Q: One phenylalanine, on a loop of uridine kinase from Acetivibrio ethanolgignens, is touched by all three CDR loops of a designed nanobody.

The kinase target: MELLFHSQGDAKKEWLLIGIDGMCCSGKTMLCEGLLKKYDCNVFHMDDFFLRPEQRTAERLSEVGGNVDYERFKEEVLKPLQRRETFSYRPFDCSTGGFKEKIEVFPKKWNIIEGAYCLHPYFGGAYDYRFFMAIEEEEQKRRLLKRSGAEKYQRFVSEWIPKENAYFQAFRVASMERRPNL

The starting nanobody: QVQLVESGGGLVQTGDSLRLSCAASGRTDSLYIMGWFRQAPGKERELVAAIDLSDGRTYYADFAKGRFTISRDNAKNMLYLRMSSLKPEDTAVYYCAAIDRRNGQVSRSLVSYWGQGTQVTVSS

Here is the predicted structure of the unmutated complex.
């Protein structure tokens, strides 16, 4: 990632859309926090775009990758980014079941989309660069237990990780990527 | 550390103009966005206007467009909000705000530093 920013940002100074997909607890958020300390960029999180309760039909939830509101992400973030003007979007908070405070966005040339499902086929060829961050299963378990505790860990193992893995397999998400060199 | 001190609030009448000032001190070279928020009684603090310190681009809330102007004086480390055509609905405590991270996103929860606030009261 840093090597990419160094070599391509200087040479082209082009507007870039970068996707960083990956496994739960693989370090995507930490990577993006580090990039924000070094580079002038925007970071957006797919975790702000899970389905609202009224969208969680049996049909939608049975879809591989269907638990993300990819329609809203495209309309509120991806399309506005192409206009290169200020815009706003509404992050959704699954823990409260409601929208968070609206966020106003100043345009930047480099824009990073971080989170599982961000390489969903619904977005087509929107990304200039695509990255996938993996984590070994036992290390993922260790990090999840430490971060979330045993009770929430069981929900991850029984429901959320299998959904992510089905998505990664169905769309061959890892094979889309050139992994950032950190 | 950054300290923000507002001034210029007061009691004015409907239709009046007022200029708020915010003096920034400390590690101001670490700032990327500055702005103004306001909080009316019983309401949440809301964004009024913001300025991207890197290129001077501005944002205005819908209620502020055409009436308010945000500007900055780099030499004096000052942020301004010129408010014209004031209405009773503009009555609030106005806060200077600053963000010390590069992400170009602005909201109340993303603010790194707040001023103490200055009261603006618009009478009918």

How do they meet?

A: That residue is target Phe106, numbering sequentially along each chain rather than by an antibody scheme. Binder Ile33, Ala50, Asp52, Arg57, Tyr59 and Val106 surround it, while CDR3 runs alongside the target strand leading up to it. Every structure and change in binding here is computed, not measured. Each mutant is made from, and compared with, the best design so far, called the reference.

Q: Assess whether Arg101Lys/Ser107Leu, in CDR3, damages binding.

A: It does; predicted binding suffers badly. Binder Arg101 has no lasting target contact, while Ser107 rests against target Glu101 and Ile103. The mutant cannot be placed reliably, so its contacts are unknown. Leucine may crowd the site, but the two mutations cannot be separated.

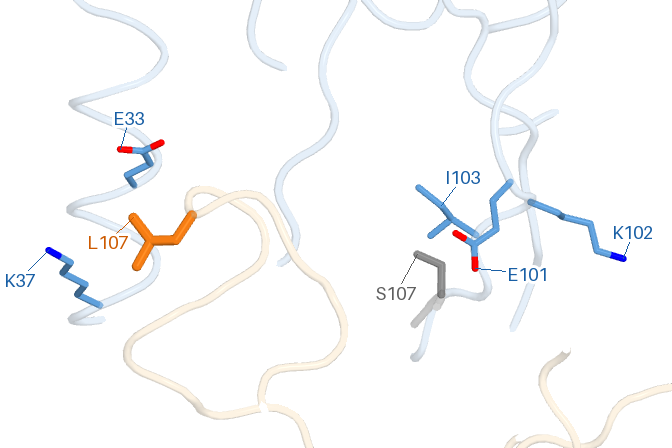
Ser107Leu is overlaid on the reference pose, old side chain gray and new orange, with target residues including Glu101 and Ile103 in blue. The close-ups each come from a single predicted structure, whose polar contacts are dashed; only those that persist from model to model count as bonds in the text.

Q: Does the CDR3 mutant Arg101Gly/Asn103Tyr still hold onto the target as well as before?

A: No, it is predicted to hold far less well. Binder Asn103 touches target Leu36 and hydrogen-bonds to the backbone of target Val43. Tyrosine might not fit there, or glycine might loosen the loop, but there is no dependable mutant structure to tell.

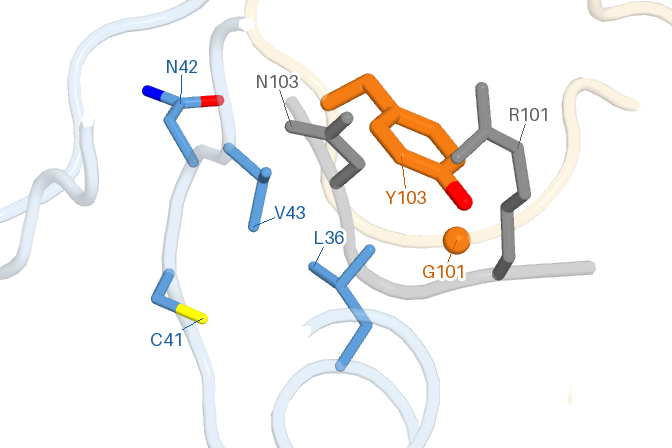
Arg101Gly/Asn103Tyr is overlaid near target Leu36, Asn42 and Val43.

Q: Rank Val106Lys against the reference: which binds more strongly?

A: The reference, by a wide predicted margin. Binder Val106, in CDR3, pairs backbones with target Glu104 and leans on target Phe106. The mutant's placement is uncertain; a charged lysine is probably a poor partner for that ring in these surroundings.

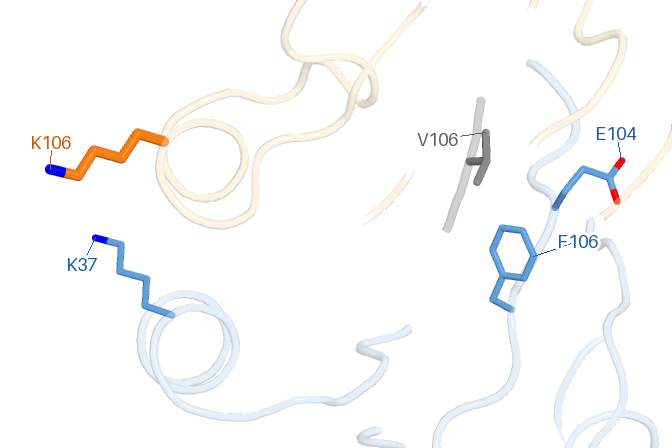
Val106Lys is superimposed beside target Glu104 and Phe106.

Q: Does Ala50Asp/Gln105Trp damage binding?

A: It does; modelled binding falls sharply. Binder Ala50, in CDR2, touches target Phe106, and Gln105, in CDR3, nestles among target Phe44, Tyr89, Ile103 and Val105. No convincing complex emerges. A buried charge at the first position or too much bulk at the second could be responsible.

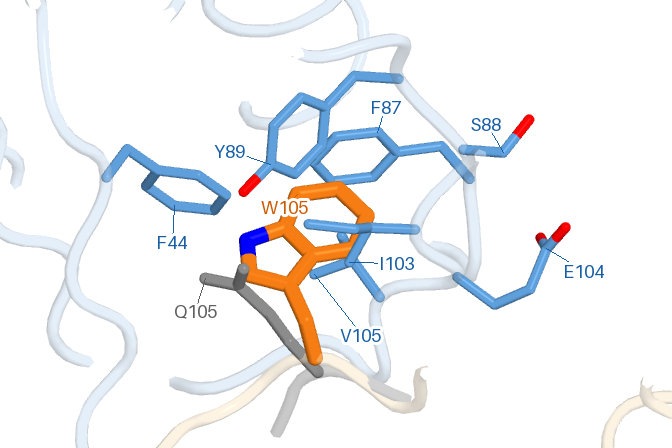
Gln105Trp is overlaid among target Phe44, Tyr89, Ile103 and Val105.

Q: Does the Gln105His mutant hold on as well as the reference?

A: Yes, and it is predicted to hold better, becoming the new reference. Histidine gives up glutamine's hydrogen bond to the target Val43 backbone, but keeps the same four packing partners and the hydrogen bond to target Tyr89. Binder Arg102 also gains a hydrogen bond to the target Lys38 backbone. A compact polar ring plausibly suits this mostly hydrophobic pocket, offering both a flat face and a partner for the tyrosine hydroxyl.

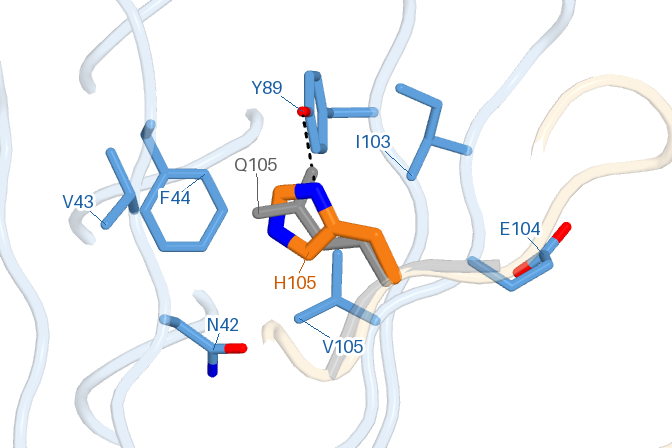
Gln105His is shown with target Val43, Phe44, Tyr89, Ile103 and Val105.

Q: Which binds more strongly, Ala50Phe/His105Phe or the reference?

A: The reference is computed to bind more strongly. Binder Phe50 still touches target Phe106. Binder Phe105 stays in the pocket and adds contact with target Asn42 and Val43, but loses target Tyr89, hydrogen bond included. Binder Asn103 loses its bond to target Val43, and binder Arg57 switches its hydrogen bond from the backbone of target Arg84 to that of Pro107. The lost polar contacts may matter, though neither mutation is isolated.

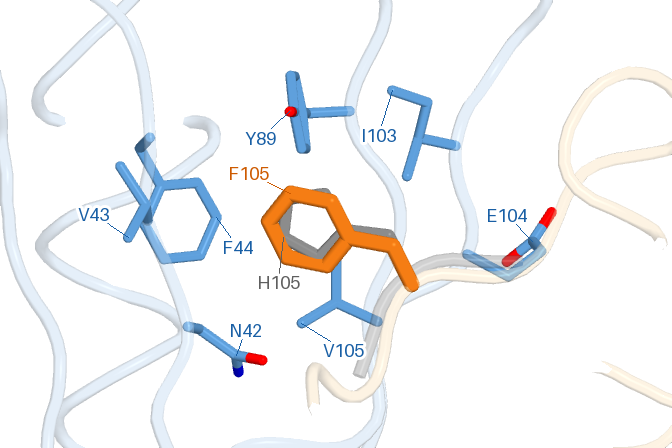
His105Phe is shown with target Asn42, Val43, Phe44 and Tyr89.

Q: Assess whether Arg57Ile/Ser107Ala harms binding.

A: It doesn't; predicted binding improves, and both mutations join His105 in the reference. In CDR2, Ile57 gives up arginine's hydrogen bond to target Arg84 but still lies against target Phe106 and Pro107. In CDR3, Ala107 touches target Glu101 and Ile103, where the preceding reference's serine reaches only Glu101. Nonpolar side chains may suit those nonpolar neighbours, but neither can be credited alone.

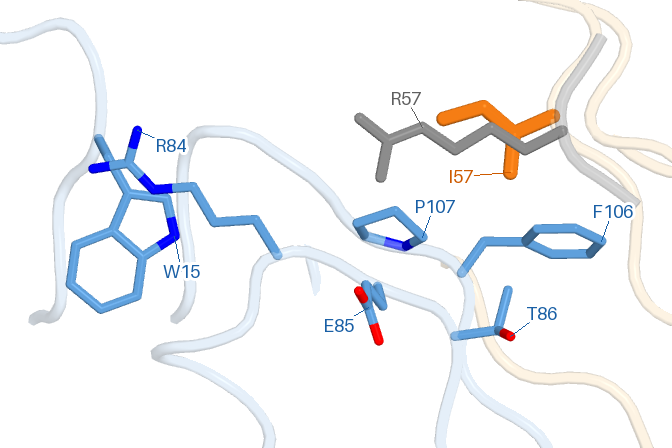
Arg57Ile is shown with target Arg84, Phe106 and Pro107.

Q: Does the nanobody hold on as well with Ser54Asp in CDR2?

A: No, its predicted hold is much weaker. Binder Ser54 only grazes target Asp40 and Lys108, and the mutant has no reliable placement. Repulsion between the aspartates is possible, but such faint contacts do not readily explain so large a loss.

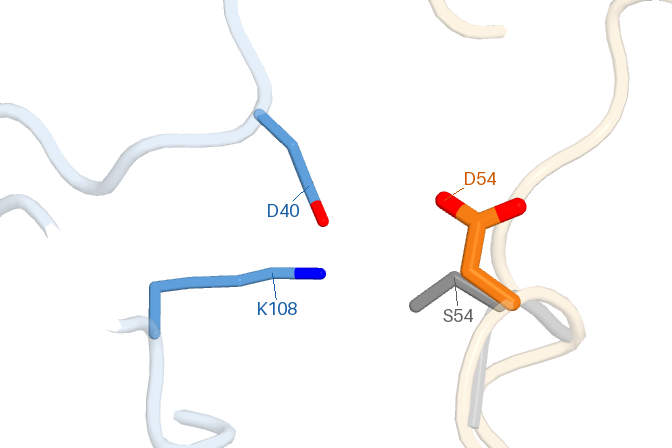
Ser54Asp is overlaid near target Asp40 and Lys108.

Q: Rank Ala50Val against the reference.

A: The reference is expected to bind far more strongly. Alanine's methyl group meets target Phe106, and with valine the complex is uncertain. Size alone seems insufficient, since the mutant containing Phe50 still docks. Valine's branching close to the backbone may be the difficulty.

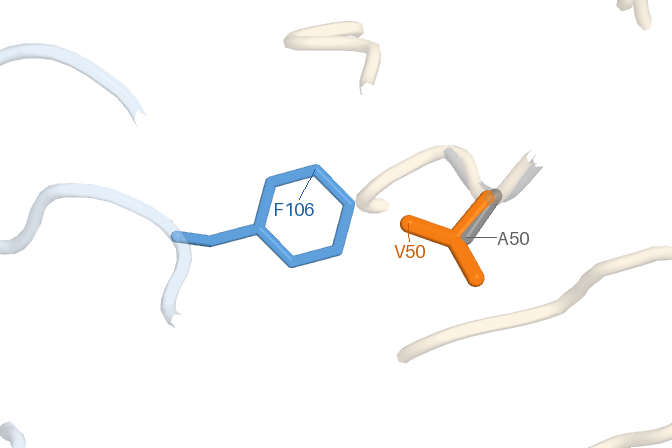
Ala50Val is superimposed beside target Phe106.

Q: Is Ser109Phe, in CDR3, damaging to binding?

A: It is; computed binding suffers greatly. Binder Ser109 hydrogen-bonds to target Glu101 through both backbone and side chain. The new contacts cannot be assigned, but exchanging a hydroxyl for a bulky ring probably disrupts that arrangement.

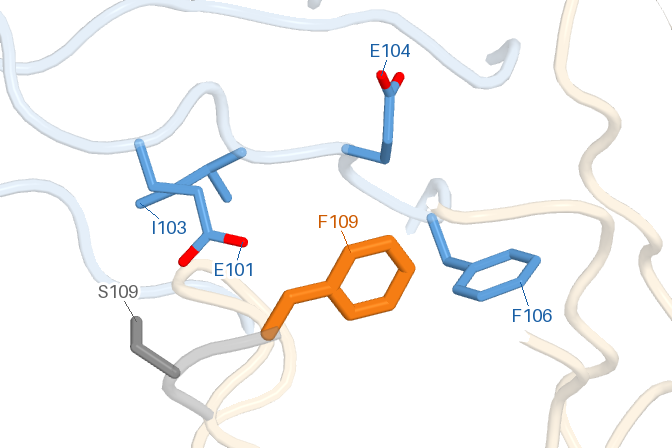
Ser109Phe is overlaid near target Glu101, Ile103 and Glu104.

Q: Does Asp29Ser/Ser109Phe hold on as well as the reference?

A: No, far less well in the prediction, with no trustworthy complex. Binder Asp29, in CDR1, makes no consistent target contact, and replacing it does not offset the likely loss of Ser109's bonds to target Glu101.

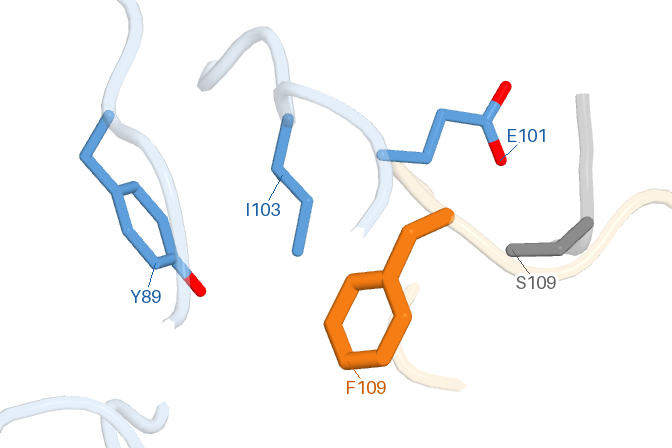
Ser109Phe is superimposed near target Tyr89, Glu101 and Ile103.

Q: Between Arg102Ile and the reference, which binds more strongly?

A: The prediction heavily favors the reference. Binder Arg102, in CDR3, lies against target Leu36 and Tyr39 and hydrogen-bonds to the target Lys37 backbone near a helix end. The mutant's contacts are unresolved, but isoleucine lacks both the reach and the side-chain donors, which may explain the drop.

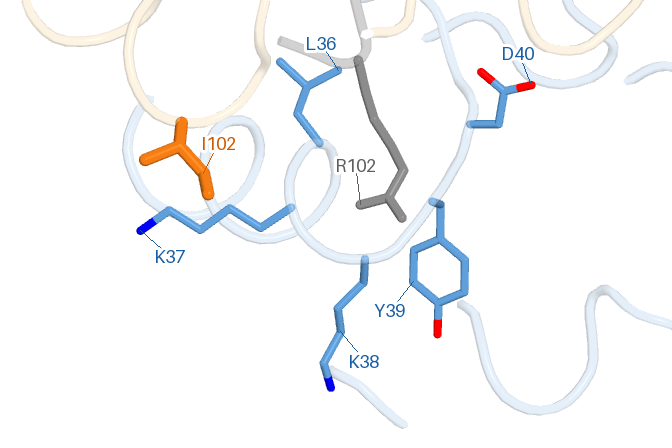
Arg102Ile is overlaid beside target Leu36, Lys37 and Tyr39.

Q: Assess whether Ser109Phe/Ser112Asp damages binding.

A: It does; predicted binding is much poorer, with no clear docking position. Binder Ser112, in CDR3, has no stable target partner. Ser109Phe, which removes the hydroxyl bonded to target Glu101, is very costly alone and could account for this.

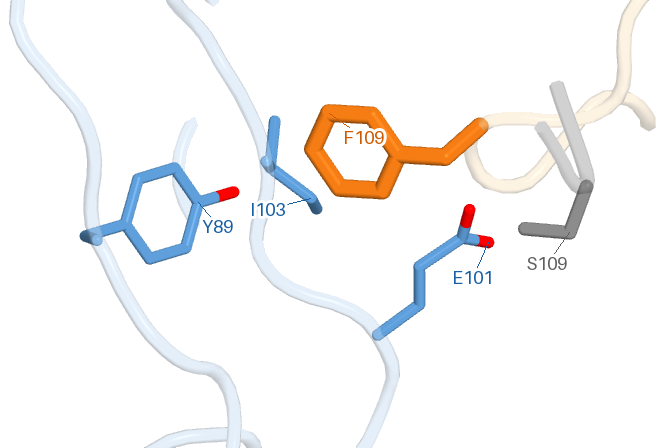
Ser109Phe is overlaid with target Tyr89, Glu101 and Ile103.

Q: Does Gly104Phe/Ser109Pro keep the same hold on the target?

A: No, the modelled hold is far weaker. The backbone of binder Gly104, in CDR3, hydrogen-bonds to target Asn42 and Phe106, a close approach that a ring could obstruct. Proline removes both the hydroxyl and the backbone NH of Ser109. Without a credible mutant structure, either remains a possible cause.

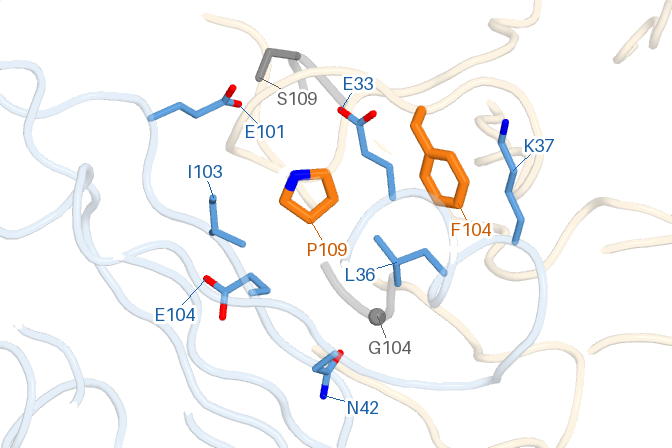
Gly104Phe/Ser109Pro is superimposed near target Leu36, Asn42 and Glu101.

Q: Rank Asp55Ser against the reference: which is stronger?

A: Neither; their predicted binding looks equivalent, and the reference stays. Binder Asp55, in CDR2, only brushes target Pro107, and serine makes no lasting contact. Neighbouring Ser54 gains a hydrogen bond to target Asp40, without evident benefit.

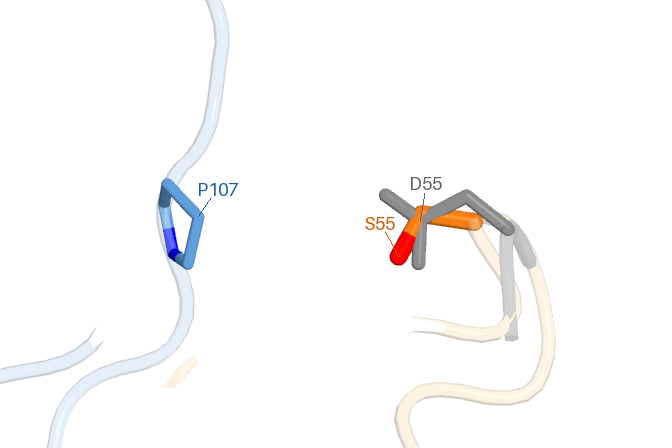
Asp55Ser is shown with target Pro107.

Q: Does Asp55Leu/Tyr59Leu, in CDR2, impair binding?

A: It doesn't; computed binding is stable, though neither mutation is carried forward. Binder Leu55 has no consistent partner. Binder Leu59 loses tyrosine's hydrogen bond to target Glu104, but still touches target Glu104 and Phe106 and adds Thr86. That bond may be dispensable while the packing survives.

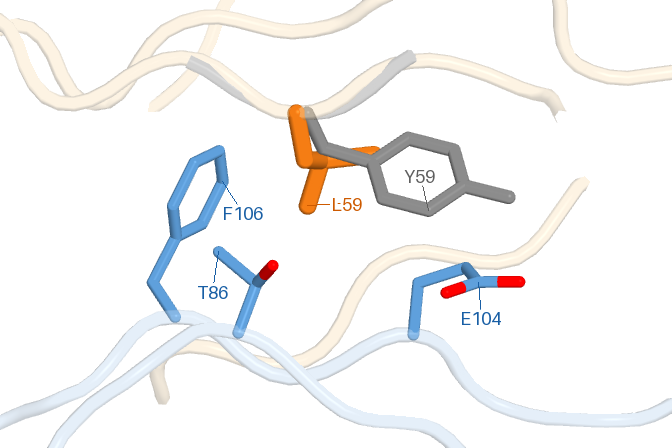
Tyr59Leu is shown with target Thr86, Glu104 and Phe106.

Q: Does the Ala107Pro mutant hold on as well as before?

A: No, it is expected to hold much less well. Binder Ala107 fits against target Glu101 and Ile103, between binder residues whose backbones hydrogen-bond to the target. Proline may distort that stretch, although the mutant's own geometry is uncertain.

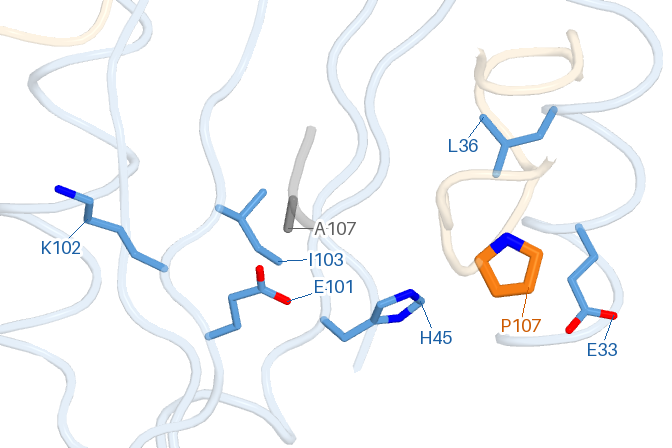
Ala107Pro is overlaid near target Glu101, Lys102 and Ile103.

Q: Which binds more strongly, Arg102Gln/Ala107Tyr or the reference?

A: The reference, by a large predicted margin. Glutamine may fall short of arginine's bond to target Lys37, and tyrosine may crowd target Glu101 and Ile103. The mutant cannot be positioned reliably, and the two effects cannot be untangled.

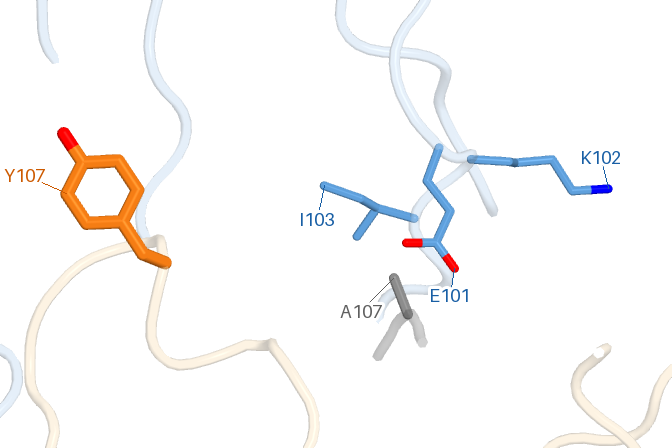
Ala107Tyr is superimposed beside target Glu101, Lys102 and Ile103.

Q: Which design is best overall?

A: The one carrying Arg57Ile/Gln105His/Ser107Ala. It is predicted to bind better than the start, and its interface is modelled with confidence.

Its sequence: QVQLVESGGGLVQTGDSLRLSCAASGRTDSLYIMGWFRQAPGKERELVAAIDLSDGITYYADFAKGRFTISRDNAKNMLYLRMSSLKPEDTAVYYCAAIDRRNGHVARSLVSYWGQGTQVTVSS

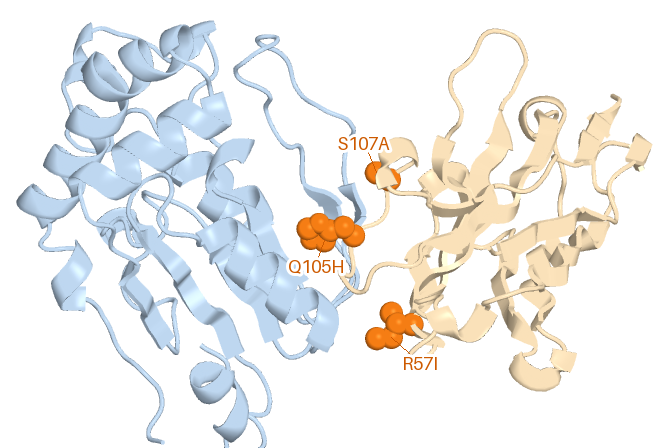
The whole complex shows the target in pale blue and the binder in pale orange, with Ile57, His105 and Ala107 as orange spheres.

Q: What does this target want from a binder?

A: The predictions favor a CDR3 that lies close along the target, with the backbones of Gly104, Val106, Arg108 and Ser109 hydrogen-bonded to it. At binder position 105 they favor histidine, which packs into the hydrophobic pocket while bonding to target Tyr89; this is the only gain traced to a single mutation. They also favor keeping the long Arg102 and the hydroxyl of Ser109 and, less certainly, Asn103 and a small residue at 107.

Around target Phe106, they favor largely nonpolar packing from binder Ile33, Ala50, Ile57, Val106 and tyrosine or leucine at 59, with binder Asp52 forming a salt bridge to target Lys108. Binder position 55 tolerates change.

They disfavor valine at binder position 50, aspartate at 54, isoleucine at 102, lysine at 106, proline at 107 and phenylalanine at 109. Bulky replacements at 103, 104 and 107, and tryptophan or phenylalanine at 105, also look unpromising, though that evidence comes only from paired mutations.